Student: The target is a tautomerase cis-CaaD-like domain-containing protein from Opisthokonta.

Target sequence: MPMHRIYTPAGLYSSEEKQALAKAITSAYTSNSTGGPGLPPFYVGVFFIDLPEDSFYVGGEKHNHFVRFNVQHLARHFEIKEEKLKFMQLYEEKIEPFTAEKGLDWEVNIDEADPLMWHENGISPPAPNSEAELLWFYQNKATKFEGPSFKDLN

Starting minibinder: SDDYRVAIKYLRDRLTDHRRDLAETEQKMKDNAGDDEYMEDLTAYAAKLRANIANAQMLLDRAIAGLAAE

Backbone model:
């Protein structure tokens, strides 16, 4: 969490562009994000699913200039409309060089999943904004910790 | 150590972001003081920002104290 499945026609992004896009997305979650959660960087997974030319259709037609961002959030849920709108604006700003600026069509959708059903290296992660979450931030990996986890929240 | 310095930078950046968002939210509350539904939303968001600021400040103070004790 946040997990990003990015469905793209094969060859649309170079390896360099994929790396740059993954870094841009990660920055929306780790620093400088408006109202954002400030997550450990390793929480952000970006997985490109390159589809062969006969496997990408939009509106019933083959579409070589469309990208689909399927995003899943676990560590943070947004409950407040203002918070959601501000995050979507930030997210679109981060991906703009790779979408609008390239003349593409694209779609972003963010789902929220139950963090009780989520482990990192077999560990229920630290409670949001806890000291142990900060520990995981600077270690940038899942380790044993003291203090509350998601299993300890109501 | 490097852990405390990383934590201090991270927490200062988070505090800067949250304080900016709070000020912006408080301005929206002034500008929309007749819209009950929007005010409810803004009030909830301001409260969340204030709680997050307090928590981050506490963690920052502890990280600074930890670094000074090295």
């Amino acid at each position: 969490m946040p997990m990003h499945r990015i469905y793209t026609p094969a060859g649309l992004y170079s390896s360099e562009e994929k790396q740059a896009l993954a870094k841009a997305i990660t920055s929306a979650y780790t620093s400088n994000s408006t109202g954002g959660p400030g997550l450990p960087p390793f929480y952000v997974g970006v997985f490109f699913i390159d589809l062969p030319e006969d496997s990408f259709y939009v509106g019933g037609e083959k579409h070589n200039h469309f990208v689909r961002f399927n995003v899943q959030h676990l560590a943070r849920h947004f409950e407040i409309k203002e918070e959601k709108l501000k995050f979507m604006q930030l997210y679109e700003e981060k991906i703009e060089p790779f979408t609008a600026e390239k003349g593409l069509d694209w779609e972003v959708n963010i789902d929220e999943a139950d963090p009780l059903m989520w482990h990192e290296n077999g560990i229920s992660p630290p409670a949001p904004n806890s000291e142990a979450e900060l520990l995981w931030f600077y270690q940038n990996k899942a380790t044993k910790f003291e203090g509350p986890s998601f299993k300890d929240l109501n | 150590s490097d852990d405390y310095r990383v934590a201090i930078k991270y927490l200062r950046d988070r505090l800067t972001d949250h304080r900016r968002d709070l000020a912006e939210t408080e301005q929206k509350m002034k500008d929309n003081a007749g819209d009950d539904e929007y005010m409810e939303d803004l009030t909830a968001y301001a409260a969340k920002l204030r709680a997050n600021i307090a928590n981050a400040q506490m963690l920052l103070d502890r990280a600074i104290a930890g670094l000074a004790a090295e």

All structures and effects on binding here are a prediction model's presumably reasonable guesses, not measurements.

What happens in the first step, with arginine in place of the binder's Tyr45 and aspartate in place of its Asn55?

Tutor: Tyr45 lies against target Ile80, Glu82, Glu83 and Lys86, while Asn55 hydrogen-bonds to the backbone of target Asn129. The pair ranks worse, so the parent sequence, our best so far, stays unchanged. Arg45 loses touch with Glu83 and brings positive charge near Lys86, and Asp55 drops the hydrogen bond. Either mutation could be responsible.

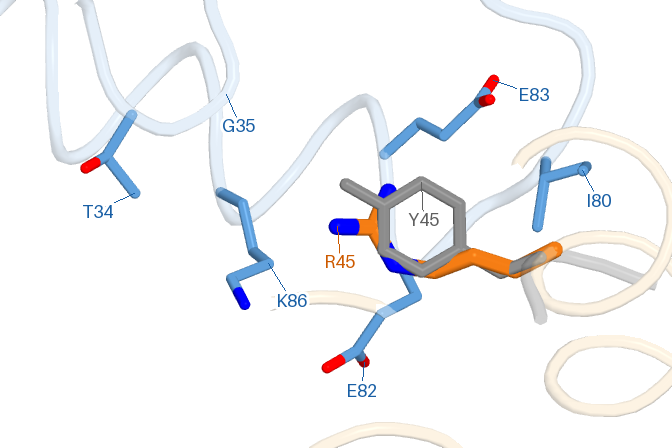
Arginine in place of Tyr45 near target Ile80, Glu82, Glu83 and Lys86, with the old side chain gray, the new orange and the target's residues blue. The close-ups each come from a single predicted structure, whose polar contacts are dashed; a bond that most other predictions lack is treated as absent in the text.

Student: What about leucine in place of Asp41?

Tutor: Asp41, on the binder's second helix, hydrogen-bonds to the backbone of target Lys81 and Glu82. This ranks far worse, and no reliable bound arrangement emerges. Leucine's side chain cannot accept hydrogen bonds, so an anchor is probably lost.

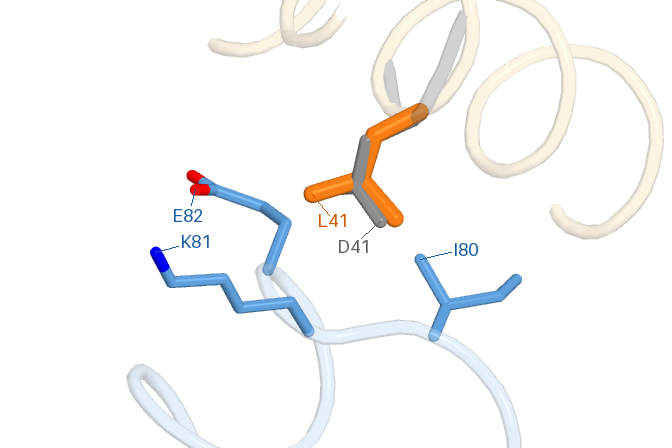
Leucine in place of Asp41, overlaid on the parent pose beside target Ile80, Lys81 and Glu82.

Student: And tryptophan in place of Asp21, with histidine in place of Lys48?

Tutor: Asp21 touches target Thr34; Lys48 rests on target Ile80 and forms a salt bridge with Glu83. Together the mutations rank far worse. Trp21 reaches target Thr34, Gly35 and Lys86, His48 trades the bridge for a hydrogen bond, and binder Tyr38 loses its bond to target Glu82. Added bulk, lost charge pairing or both may be to blame.

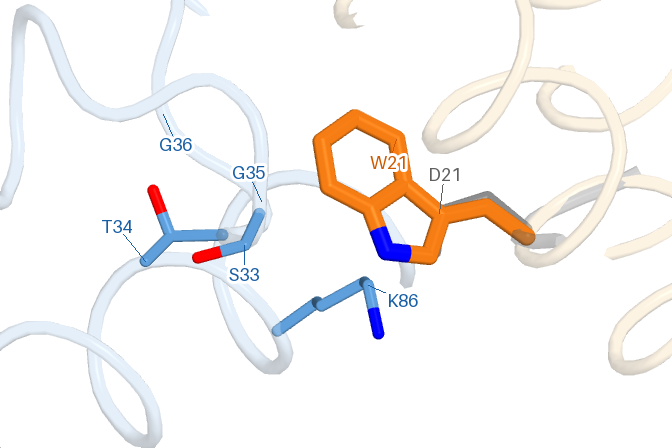
Tryptophan in place of Asp21, with target Thr34, Gly35 and Lys86.

Student: How does lysine in place of Arg62 fare?

Tutor: Arg62 makes a salt bridge with target Glu131. The ranking hardly moves. Lysine keeps the positive charge and the bridge, making it a plausible stand-in.

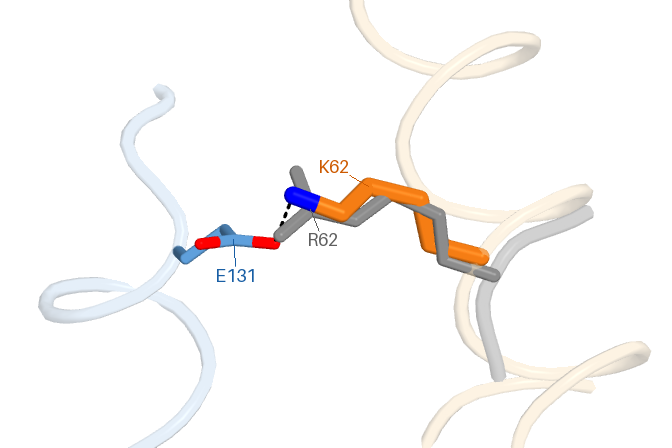
Lysine in place of Arg62, beside target Glu131.

Student: Suppose we have leucine in place of Asp41 and tyrosine in place of Asn52?

Tutor: Asp41 holds the target backbone at Lys81 and Glu82, whereas Asn52 only grazes target Asn129. The combination ranks far worse, with no trustworthy placement of the binder. Leucine does that alone, so we learn little about the tyrosine.

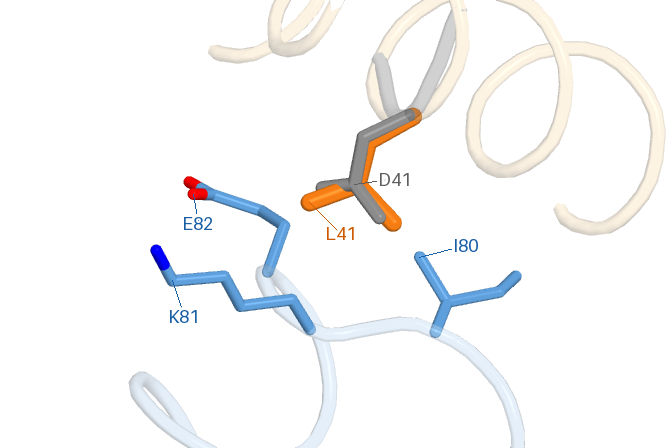
Leucine in place of Asp41, with this double variant overlaid on the parent pose near target Lys81 and Glu82.

Student: What about asparagine in place of His18?

Tutor: His18 has no consistent contact with the target. The variant ranks about the same. Asn18 has none either, which may explain the indifference, although binder Asp17 and Asp21 pick up polar contacts.

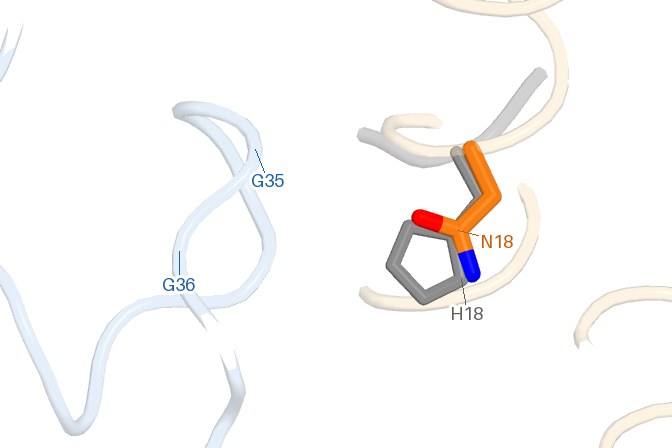
Asparagine in place of His18, with target Gly35 and Gly36.

Student: And isoleucine in place of Asp41?

Tutor: The aspartate supplies those backbone bonds to target Lys81 and Glu82. Isoleucine ranks far worse and leaves the binding arrangement uncertain. Like leucine, it is nonpolar, suggesting that this spot needs a hydrogen-bond acceptor.

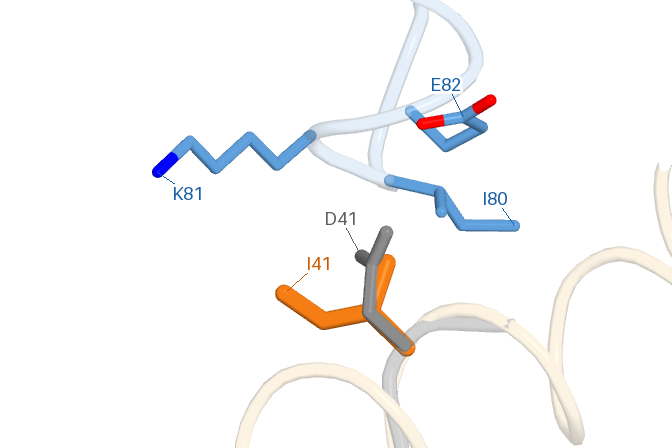
Isoleucine in place of Asp41, superimposed on the parent pose by target Ile80, Lys81 and Glu82.

Student: What does asparagine in place of Tyr45 do?

Tutor: The tyrosine spans target Ile80, Glu82, Glu83 and Lys86. This step ranks worse. Asn45 reaches only Ile80 and Glu82, so it is probably too small to replace the ring's broad surface.

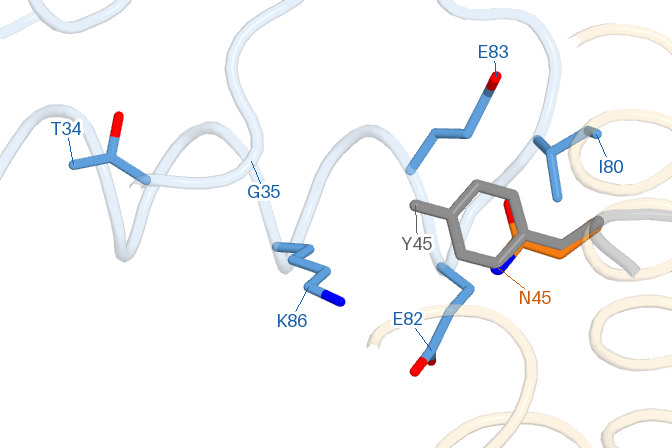
Asparagine in place of Tyr45, near target Ile80, Glu82, Glu83 and Lys86.

Student: How about methionine in place of Asp3?

Tutor: Asp3, early in the binder's first helix, sits against target Tyr138. Methionine ranks better and joins the parent sequence. It meets the same ring, which likely prefers a flexible nonpolar neighbor to a charged one. Elsewhere, binder Arg14 gains contacts with target Gly36 and Pro37, and binder Asp21 leaves target Thr34 to pair with Lys86.

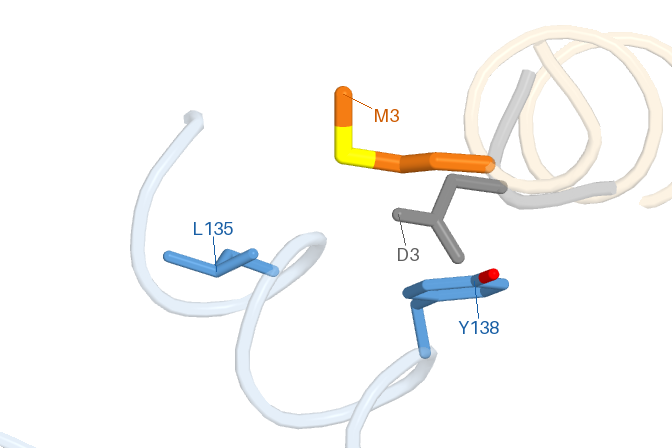
Methionine in place of Asp3, with target Leu135 and Tyr138.

Student: And asparagine in place of Arg62?

Tutor: Arg62 still pairs with target Glu131. The result is roughly level with the new parent sequence, which stays. Asn62 hydrogen-bonds to that glutamate, so a charge seems optional here.

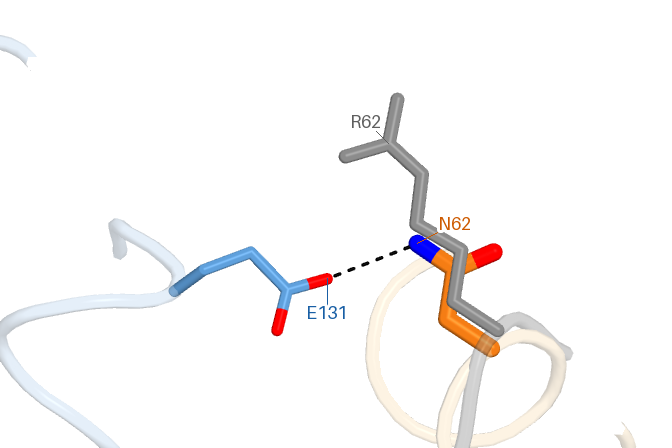
Asparagine in place of Arg62, beside target Glu131.

Student: What comes of isoleucine in place of Asp2, plus asparagine in place of Leu42?

Tutor: Asp2 hydrogen-bonds to target Tyr138, and Leu42 leans on target Glu82. This variant ranks far worse. Ile2 touches Tyr138 without the bond, Asn42 scarcely reaches Glu82, and binder Glu24 loses its salt bridge to target Lys86. These losses may all matter, but the mutations' effects cannot be separated.

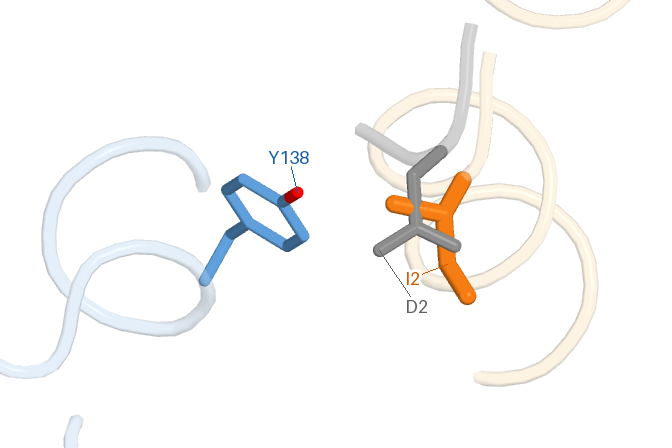
Isoleucine in place of Asp2, beside target Tyr138.

Student: What about isoleucine in place of Ala7, with leucine in place of Asn52?

Tutor: Ala7 contacts target Leu134, and Asn52 just brushes target Asn129. The pair ranks better, so both mutations enter the parent sequence alongside Met3. Ile7 covers target Leu134 and Tyr138, binder Leu59 now meets Leu134 too, and Leu52 remains at the margin. Fuller hydrophobic packing is a likely reason, though neither mutation is tested alone.

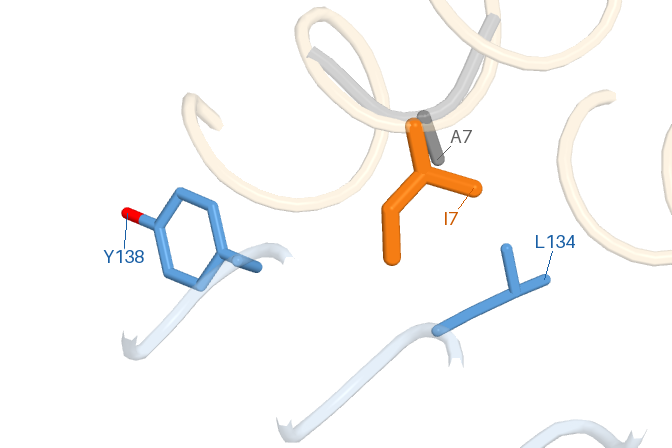
Isoleucine in place of Ala7, with target Leu134 and Tyr138.

Student: How does asparagine in place of Asp21 compare?

Tutor: In this parent sequence, Asp21 bonds to the backbone of target Gly35 and forms a salt bridge with target Lys86. The ranking is essentially unchanged. Asn21 only skims those residues, so both interactions appear dispensable.

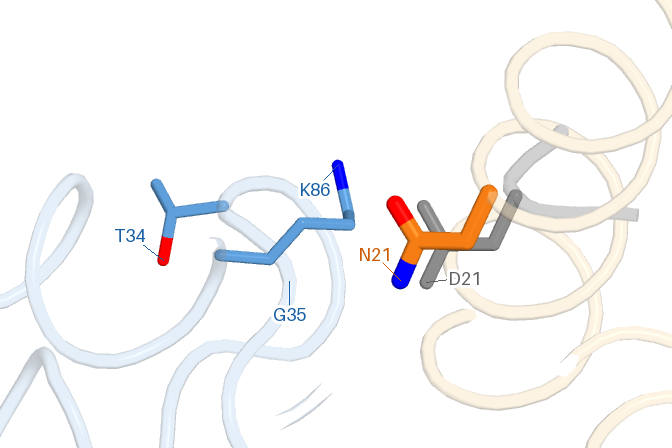
Asparagine in place of Asp21, near target Thr34, Gly35 and Lys86.

Student: And lysine in place of Tyr38, together with asparagine in place of Tyr45?

Tutor: Tyr38 hydrogen-bonds to target Glu82, and Tyr45 covers the surrounding patch. Replacing both ranks far worse. Lys38 finds no lasting partner, and Asn45 hardly reaches target Ile80, Glu82 or Glu83. Asn45 alone ranks worse on an earlier parent sequence, so losing Tyr38 may compound the damage.

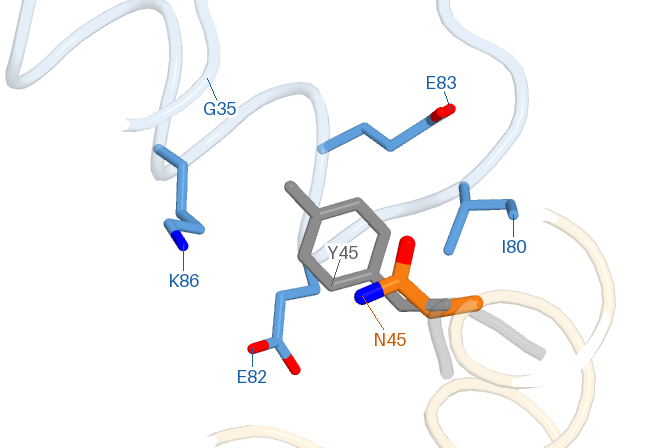
Asparagine in place of Tyr45 in this double variant, with target Ile80, Glu82, Glu83 and Lys86.

Student: What does glutamate in place of Asp2 give?

Tutor: Asp2 offers its hydrogen bond to target Tyr138. Glutamate ranks about even with it. Glu2 makes only glancing contact, which suggests that the bond matters little and casts suspicion on Asn42 in the earlier pair, without clearing Ile2.

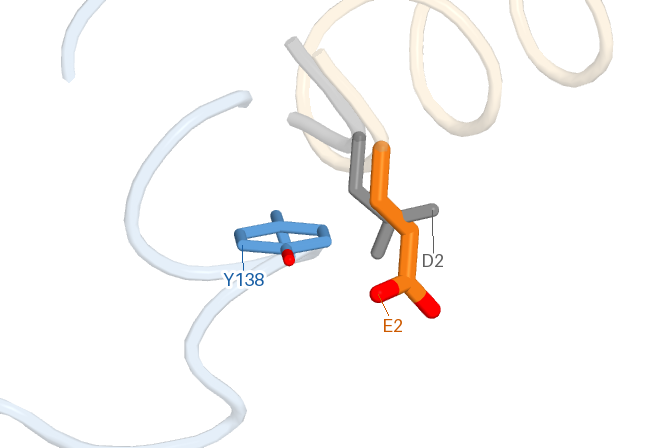
Glutamate in place of Asp2, beside target Tyr138.

Student: How about methionine in place of Ala44 and phenylalanine in place of Leu59?

Tutor: Ala44 touches target Ile80, while Leu59 meets target Glu131 and Leu134. There is no real change in rank. Met44 stays on Ile80 and Phe59 adds target Ser130, but binder Arg62 loses its salt bridge. The effects may be small or may cancel.

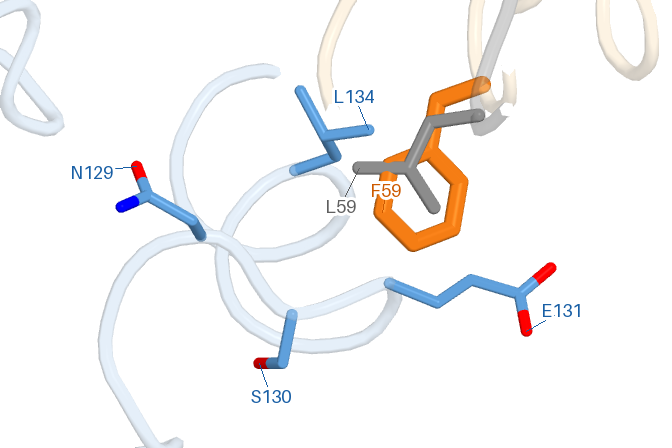
Phenylalanine in place of Leu59, with target Ser130, Glu131 and Leu134.

Student: And glutamine in place of Arg20, with asparagine in place of Arg62?

Tutor: Arg20 hydrogen-bonds to target Thr34, and Arg62 pairs with target Glu131. This step ranks much like the parent sequence. Gln20 has no stable target contact, and Asn62 again hydrogen-bonds to Glu131, so neither arginine looks essential.

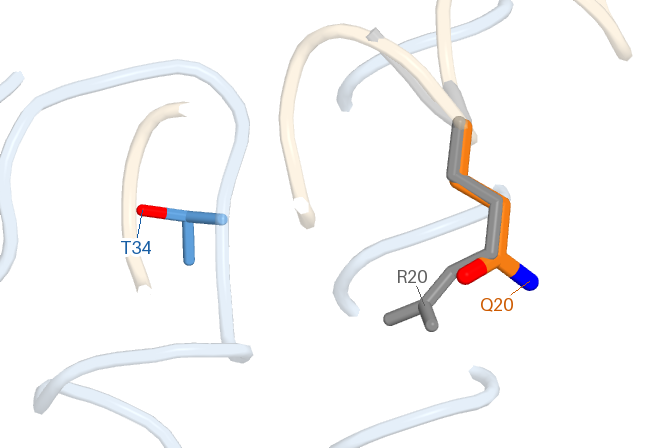
Glutamine in place of Arg20, near target Thr34.

Student: Which design ranks best overall?

Tutor: The one with methionine in place of Asp3, isoleucine in place of Ala7 and leucine in place of Asn52. It ranks far better than the start, and its interface is confidently predicted.

Final sequence: SDMYRVIIKYLRDRLTDHRRDLAETEQKMKDNAGDDEYMEDLTAYAAKLRALIANAQMLLDRAIAGLAAE

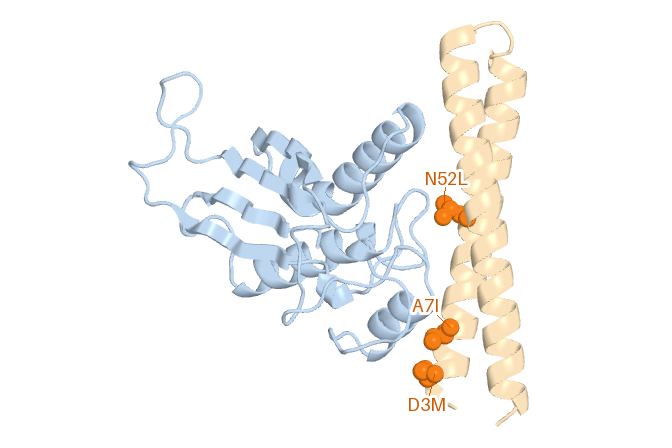
The whole final complex, with the target pale blue, the binder pale orange and the side chains that differ from the start as orange spheres.

Student: So what does this target want from a binder?

Tutor: The predictions favor aspartate at binder position 41, bonding to the backbone of target Lys81 and Glu82, and a broad ring such as tyrosine at 45. They also support keeping binder Tyr38, Leu42 and Lys48 around that patch, though the evidence comes from paired mutations.

Against target Leu134 and Tyr138, they favor nonpolar side chains: methionine at binder position 3 and probably isoleucine at 7, whose benefit is seen only alongside Leu52. Binder positions 18, 20 and 62 tolerate the polar replacements tried, as does 21.

For predicted binding, avoid branched hydrophobic residues at 41 and a small polar one at 45, and be wary of positive charge at 45 or great bulk at 21, both close to target Lys86.